Side-chain swaps in a minibinder against a B box-type domain-containing protein

The target was a B box-type domain-containing protein from Gammaproteobacteria.

Target sequence: MLNAIYEENCSNCKGDLECHFCRETLCEKCMIQAEGKHCCRPCSASIRNDKALVAYFVEWHRTANLGAITLLKPPILVVSEFKKGSLFSVAEFENENIIGSITLRSDGQSDAEAMDIDSGKALFTEYRILVNEREIEEFLTSLYASV

Starting minibinder: DDEEEDRRRRKRRRKRLKRIFYRPVLRMVRKAFIENPNARDKIEYLANQLYYEVRQLFKQEDLSDEELIKEFNKIYKKYSKKFNKIYEESKRRQ

The predicted pose of the binder on its target:
Amino acid sequence: MLNAIYEENCSNCKGDLECHFCRETLCEKCMIQAEGKHCCRPCSASIRNDKALVAYFVEWHRTANLGAITLLKPPILVVSEFKKGSLFSVAEFENENIIGSITLRSDGQSDAEAMDIDSGKALFTEYRILVNEREIEEFLTSLYASV
Amino acid sequence: DDEEEDRRRRKRRRKRLKRIFYRPVLRMVRKAFIENPNARDKIEYLANQLYYEVRQLFKQEDLSDEELIKEFNKIYKKYSKKFNKIYEESKRRQ
């Protein structure tokens, strides 16, 4: 299990901004600006299509030193058949004891799962909405360090 | 030494088999997340059930590899249908 679902979000936000879509209370730290609107992190995924994030994910994997972790194939940009205009990419990884995968979509949604091969138990099942390259780097670094 | 070496060989062989089964399982769950961005809770619930069934299958140490493959294919087909049902329901709501 990875640490911290919070990525500097306020748990009892006292801000004076509101999410354009769900009206959740926001501050400047937790607000995501997307398409000219102030959004909470979850709602930003409904309107964001940031193809550069997916390109960063692909490039990060191309240059990363993953040690004993093997990528089954290099991640590539994939045009989504399921959401018009969006991209995604998938990293499938293994080592001697672990098998897993990470997906990143251009709306920022990322799913990551890994399981221990011997026991069949999940090591982690993670979901994040990642909004910039720094968050992607931190998530991937932490995730691969945990296997 | 000879018994320990044989035990390690059997463990490595079974591990390769588990790897062969876990890859399509993870791909099925990943595909479900990609296809159904607004049905995460349903997908997580169903994925956990799938993982549980596959884990219980491998706990049956007296099954041959052929028997494991047959039982795994039954599990895989069952959950493929269940995930497809989520996909079809998701399409109707859009």

All structures here were predicted, and each verdict on binding was computed from them rather than measured.

The first variant made the swap R30→V in the binder's first helix, where the arginine had rested against target V90 and formed a salt bridge with target E92. It ranked higher and became the template, the design on which further swaps were made. The valine only grazed target V90, S101 and T103, but binder R23 now reached target L72 and hydrogen-bonded to the backbone of F93 and G100. Removing a long, positive neighbour may have let R23 settle against the target's strands.

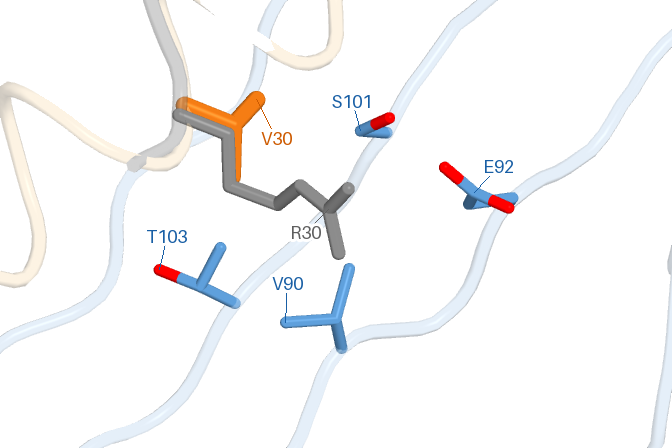
R30→V beside target V90, E92, S101 and T103, with the old side chain gray, the new one orange and target residues blue. The close-ups each come from a single predicted structure, whose polar contacts are dashed; the description keeps to bonds found in a majority of the models.

R27→Y replaced another first-helix arginine that had paired with target E92. Predicted binding was weaker. The tyrosine found no steady partner, and binder R23 lost its newly gained contacts. With R30 already gone, the acidic E92 probably depended on R27 for a complementary charge.

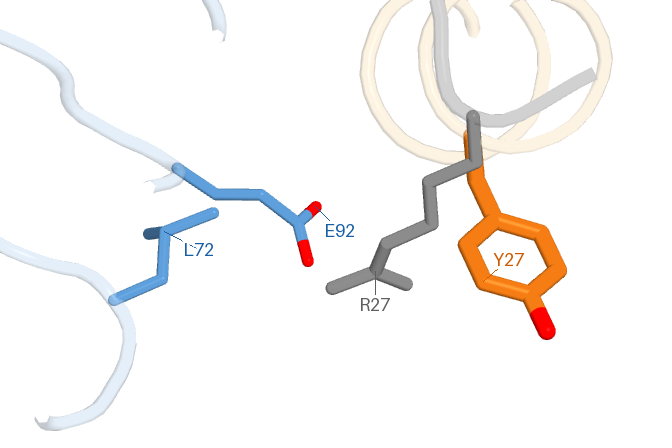
R27→Y with target L72 and E92.

In the second helix, E44→V was combined with Y51→R. E44 had only brushed target T125, while Y51 had hydrogen-bonded to target E113 and lain against M115. The ranking hardly moved, so the template stayed. V44 made no lasting contact, and R51 kept target M115 while forming a salt bridge with E113, apparently an even trade of polar interactions.

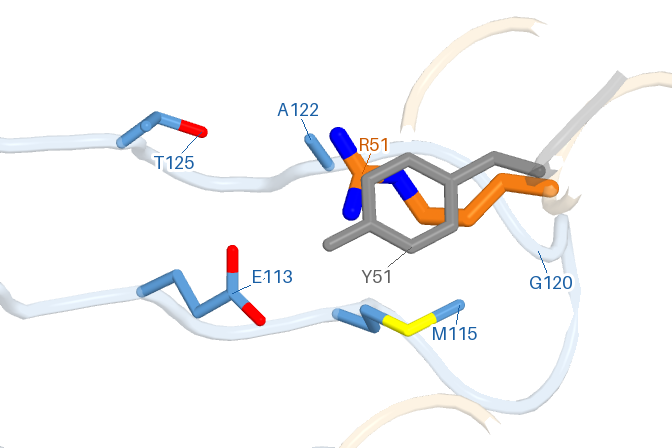
Y51→R with target E113, M115, G120, A122 and T125.

The next variant carried F33→M and R55→M. In the first helix, F33 had touched target D111 and E113; in the second, R55 had lain along target loop residues S119 to K121, hydrogen-bonding to the G120 backbone. Predicted binding was about the same, and neither swap was kept. M33 still touched target D111 and its backbone bonded to R105, while M55 retained only target K121. The hydrogen bond from R55 therefore looked dispensable.

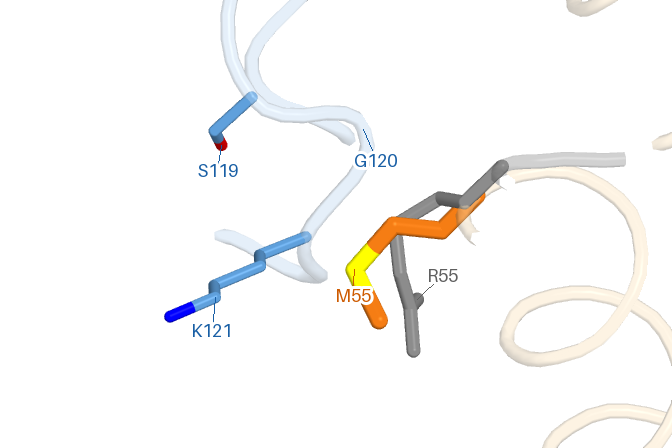
R55→M beside target S119, G120 and K121.

L26→V was then tried together with R27→Y. The first-helix leucine had sat on target I99 and G100, next to the arginine's salt bridge with target E92. This pair ranked lower. V26 kept both partners and Y27 touched target E92, but the salt bridge was gone, and binder R23 again lost its backbone hydrogen bonds. Since R27→Y had ranked lower alone, it was the likelier cause.

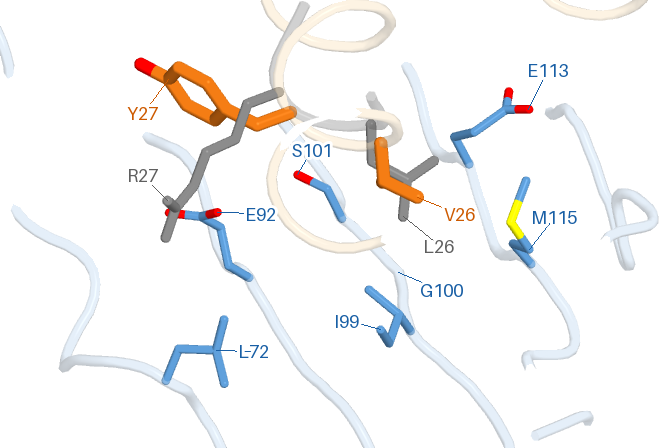
L26→V and R27→Y among target residues including E92, I99 and G100.

At the end of the first helix came I34→L and E35→Q. I34 had contacted target F82, F88 and T103, with a backbone hydrogen bond to R105, and E35 had leaned on target F82. Together the swaps were predicted to boost binding, and both entered the template. L34 kept those contacts and also packed against target R105, while Q35 stayed on F82. Leucine may have fitted this aromatic patch better, and a neutral amide may have suited it better than an acid, but neither swap was tested alone.

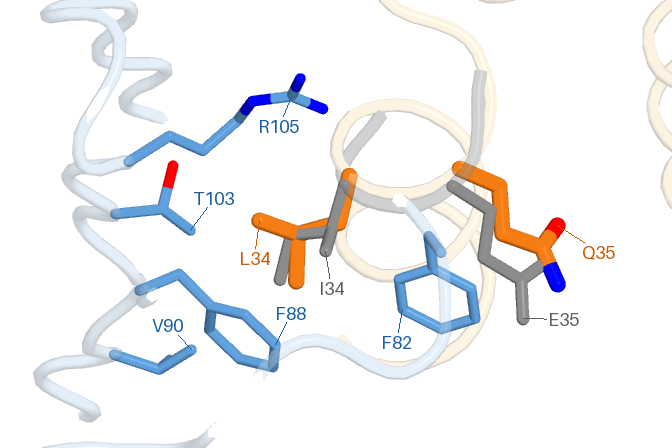
I34→L and E35→Q with target F82, F88, V90, T103 and R105.

P37→A altered the loop after the first helix, where proline had touched target R105. It ranked about level with the template and was dropped. Alanine only skimmed target R105 and Q109, and the backbone hydrogen bond to R105 shifted from binder L34 to F33. The proline ring seemed to contribute little.

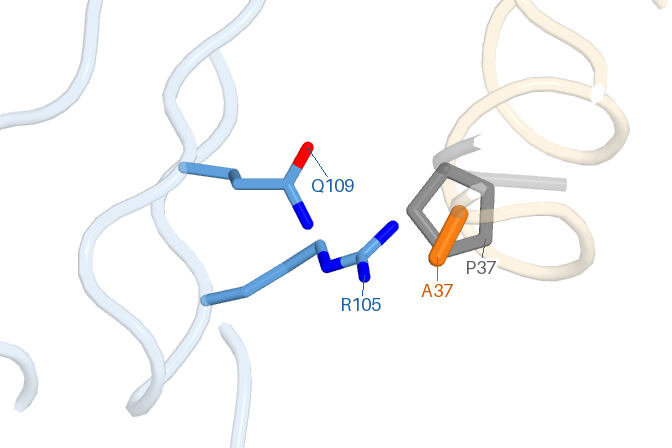
P37→A near target R105 and Q109.

R23→L and L26→Q changed the middle of the first helix. R23 had touched target L72, E92 and I99, formed a salt bridge with E94, and hydrogen-bonded to S101 and the backbone of F93 and G100. L26 had contacted target I99 and E113. Predicted binding was much weaker. L23 reached only target L72, and Q26 moved to target G100 and S101. A leucine side chain cannot donate hydrogen bonds, which probably mattered, though putting polar glutamine beside a hydrophobic patch may also have hurt.

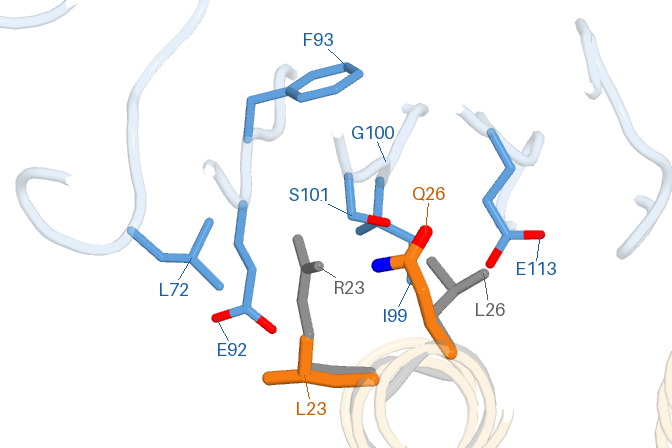
R23→L and L26→Q with target L72, E92, F93, I99, G100, S101 and E113.

F33→Y added a hydroxyl to the binder ring resting on target D111. The ranking was essentially unchanged, and phenylalanine stayed. Tyrosine made the same contact, its hydroxyl apparently finding nothing useful to do.

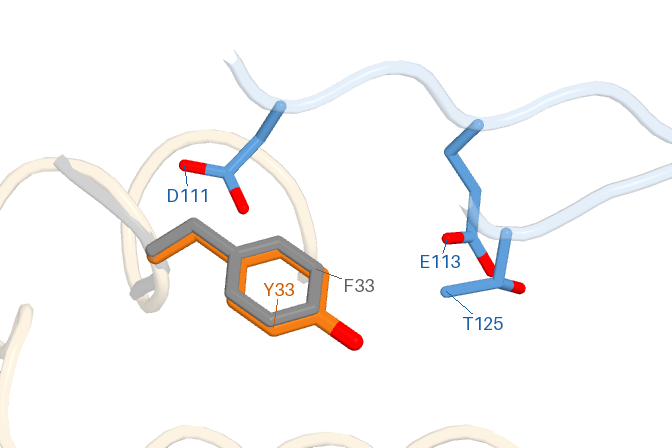
F33→Y with target D111, E113 and T125.

In the binder's third helix, Y87→M replaced a ring that had touched target F82. Predicted binding held steady, and the swap was not retained. Methionine made no consistent contact with the target, suggesting that this aromatic pairing was peripheral.

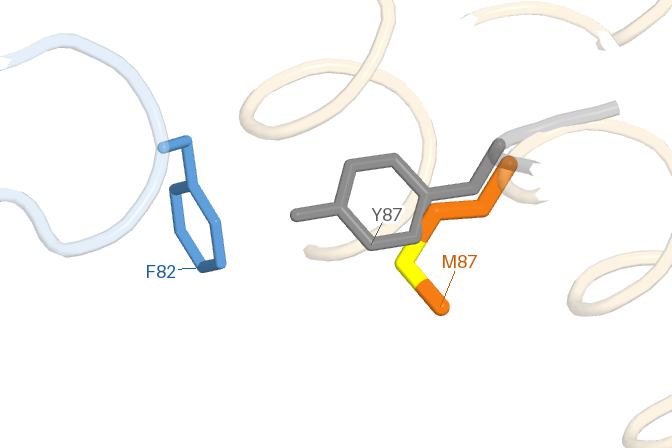
Binder Y87→M beside target F82.

Another variant paired K18→Y with R23→E. First-helix K18 had lain against target I117 and bonded to the D118 backbone, while R23 had held its network around target E92, E94 and G100. It ranked far lower. The binder adopted a different pose, with Y18 on target I99, M115 and E113, and E23 without a stable partner. An acid facing two target glutamates plausibly disfavoured the original arrangement, although the tyrosine could have helped drive the move.

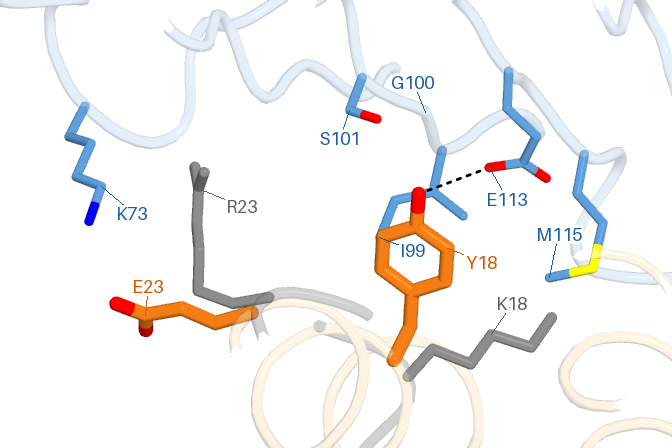
R23→E and K18→Y, with the template laid onto the variant's pose, near target K73, I99, E113 and M115.

Y51→R was next tested alone, again replacing the tyrosine that met target E113 and M115. There was no appreciable change in predicted binding, and the template stood. As before, arginine formed a salt bridge with E113 and lay against M115. Either side chain seemed able to offer a polar tip on a nonpolar body.

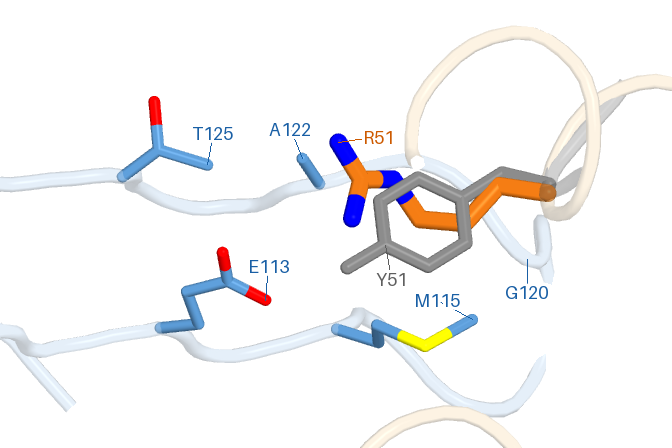
Y51→R among target E113, M115, G120, A122 and T125.

K15→Y was combined with R23→F. In the first helix, K15 had hydrogen-bonded to target N97 and the E96 backbone, touched I117 and paired with D118, while R23 had bonded to the target's strands. The variant fell far below the template in rank. No reliable pose emerged, so there were no new contacts to interpret. Losing two positive, hydrogen-bonding side chains against an acidic surface was a plausible cause.

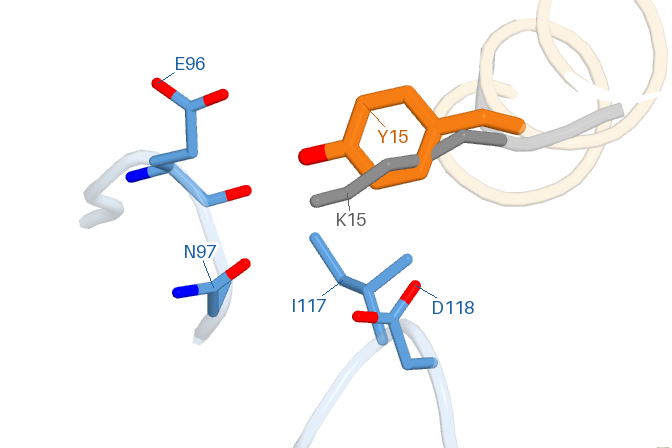
K15→Y, with the variant laid onto the template's pose, near target E96, N97, I117 and D118.

R23→F also appeared with R55→H, altering both the arginine on the target's strands and the one along its S119 to K121 loop. These swaps were predicted to diminish binding sharply. F23 touched target L72, E94 and I99 but made none of arginine's polar bonds, whereas H55 still held the loop through the S119 backbone. Because an earlier variant had tolerated losing R55, position 23 was the stronger suspect, with bulk apparently no substitute for charge and hydrogen bonds.

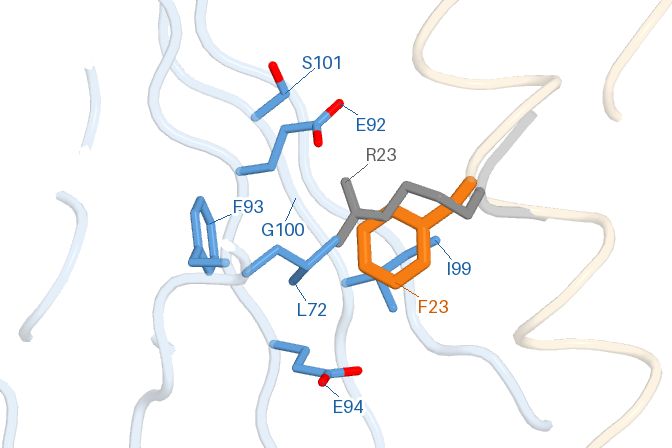
R23→F with target L72, E92, F93, E94, I99, G100 and S101.

K15→M and E44→D came next. The lysine had engaged target E96, N97, I117 and D118, and the glutamate had touched target T125. The result ranked alongside the template and was set aside. M15 lay on target I117 and D118 without polar bonds, and D44 sat near the like-charged target E113. Binder K18 picked up a salt bridge to D118, which may have compensated.

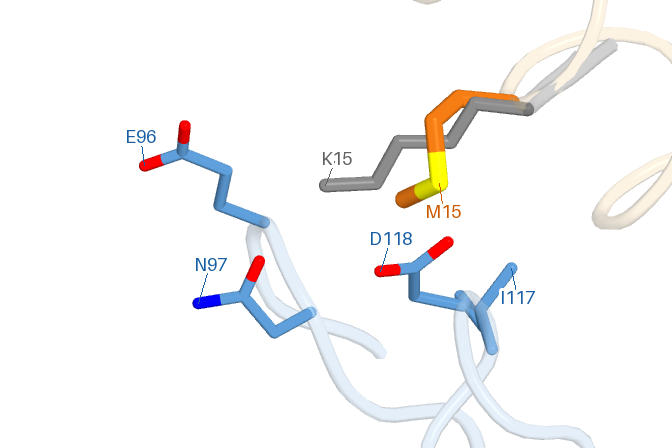
K15→M with target E96, N97, I117 and D118.

Y22→L and F33→R replaced two first-helix rings. Y22 had covered target I99, M115 and G120, and F33 had rested on target D111. Predicted binding was stronger, and this variant became the template. L22 sat against target I99 and I117, while R33 formed salt bridges with target D111 and E113 and a backbone hydrogen bond to R105. Methionine and tyrosine at 33 had brought no gain, so charge pairing was an appealing explanation, but leucine's fit on the hydrophobic patch could equally have contributed.

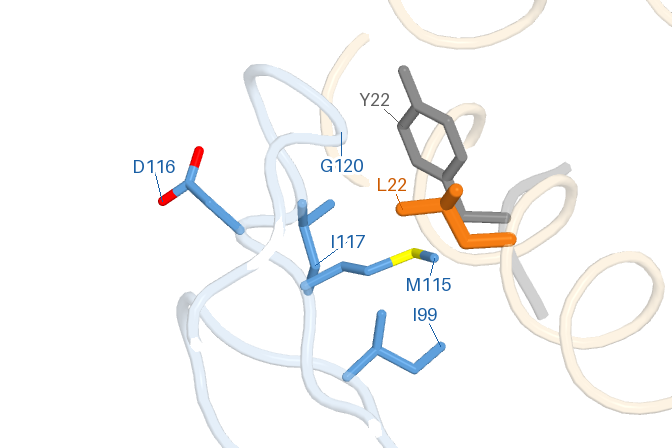
Y22→L with target I99, M115, D116, I117 and G120.

L26→A and R27→S shortened two neighbours. L26 had spanned target I99, G100, E113 and M115, and R27 had paired with target E92. The variant ranked much lower. The binder took up another pose, with A26 on target M115 and I117 and S27 scarcely reaching target I99. Giving up hydrophobic bulk and a salt bridge together probably left too little to hold the helix in register.

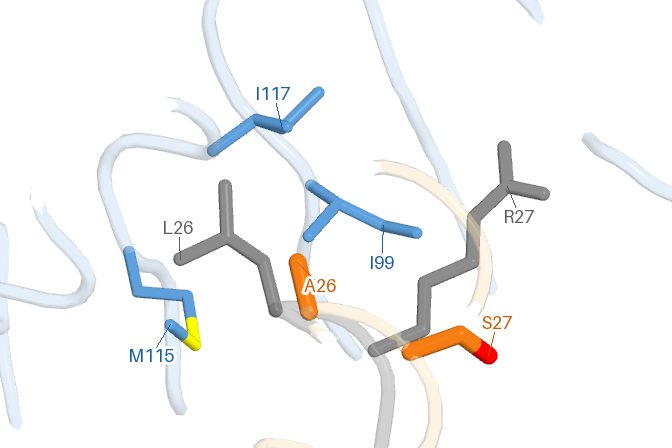
L26→A and R27→S, with the template laid onto the variant's pose, near target I99, M115 and I117.

Y51→N put a small amide in place of the ring that had contacted target E113 and M115. Predicted binding stayed much the same, and tyrosine was retained. Asparagine hydrogen-bonded to the backbone of target G120 instead, further suggesting that this position had several workable options.

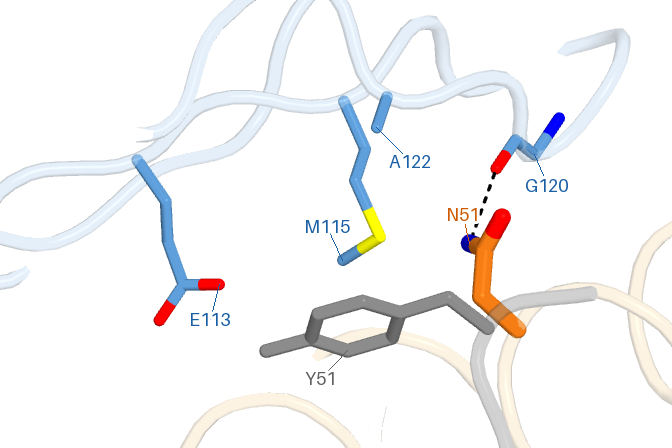
Y51→N with target E113, M115, G120 and A122.

The best design overall carried Y22→L, R30→V, F33→R, I34→L and E35→Q. It ranked far higher than the starting minibinder, and its interface was predicted with confidence.

Final sequence: DDEEEDRRRRKRRRKRLKRIFLRPVLRMVVKARLQNPNARDKIEYLANQLYYEVRQLFKQEDLSDEELIKEFNKIYKKYSKKFNKIYEESKRRQ

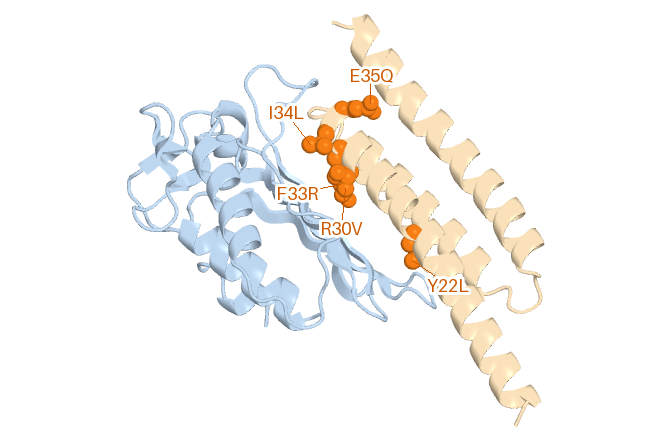
The final complex, with the target pale blue, the binder pale orange and side chains that differ from the start as orange spheres.

Overall, the predictions favoured a first helix that offered positive charges to the target's acids and aliphatic side chains to its hydrophobic patches. They favoured arginine at 23, hydrogen-bonding to the backbone of target F93 and G100, and arginine at 27, paired with target E92. Leucines at 22 and 26 covered the area around target I99, arginine at 33 met target D111 and E113, and leucine at 34 and glutamine at 35 sat on target F82, although the evidence for these came from paired swaps. Binder K18 and R19 also contacted the target's loops, but their importance was never isolated. Binder positions 15, 37, 44, 51, 55 and 87 tolerated the swaps tried.

Positive charge was not favoured everywhere, since a small valine outranked arginine at 30. The predictions argued against tyrosine at 27, against shrinking 26 and 27 together, and above all against replacing R23: every variant that did so, always alongside a second swap, had far weaker predicted binding.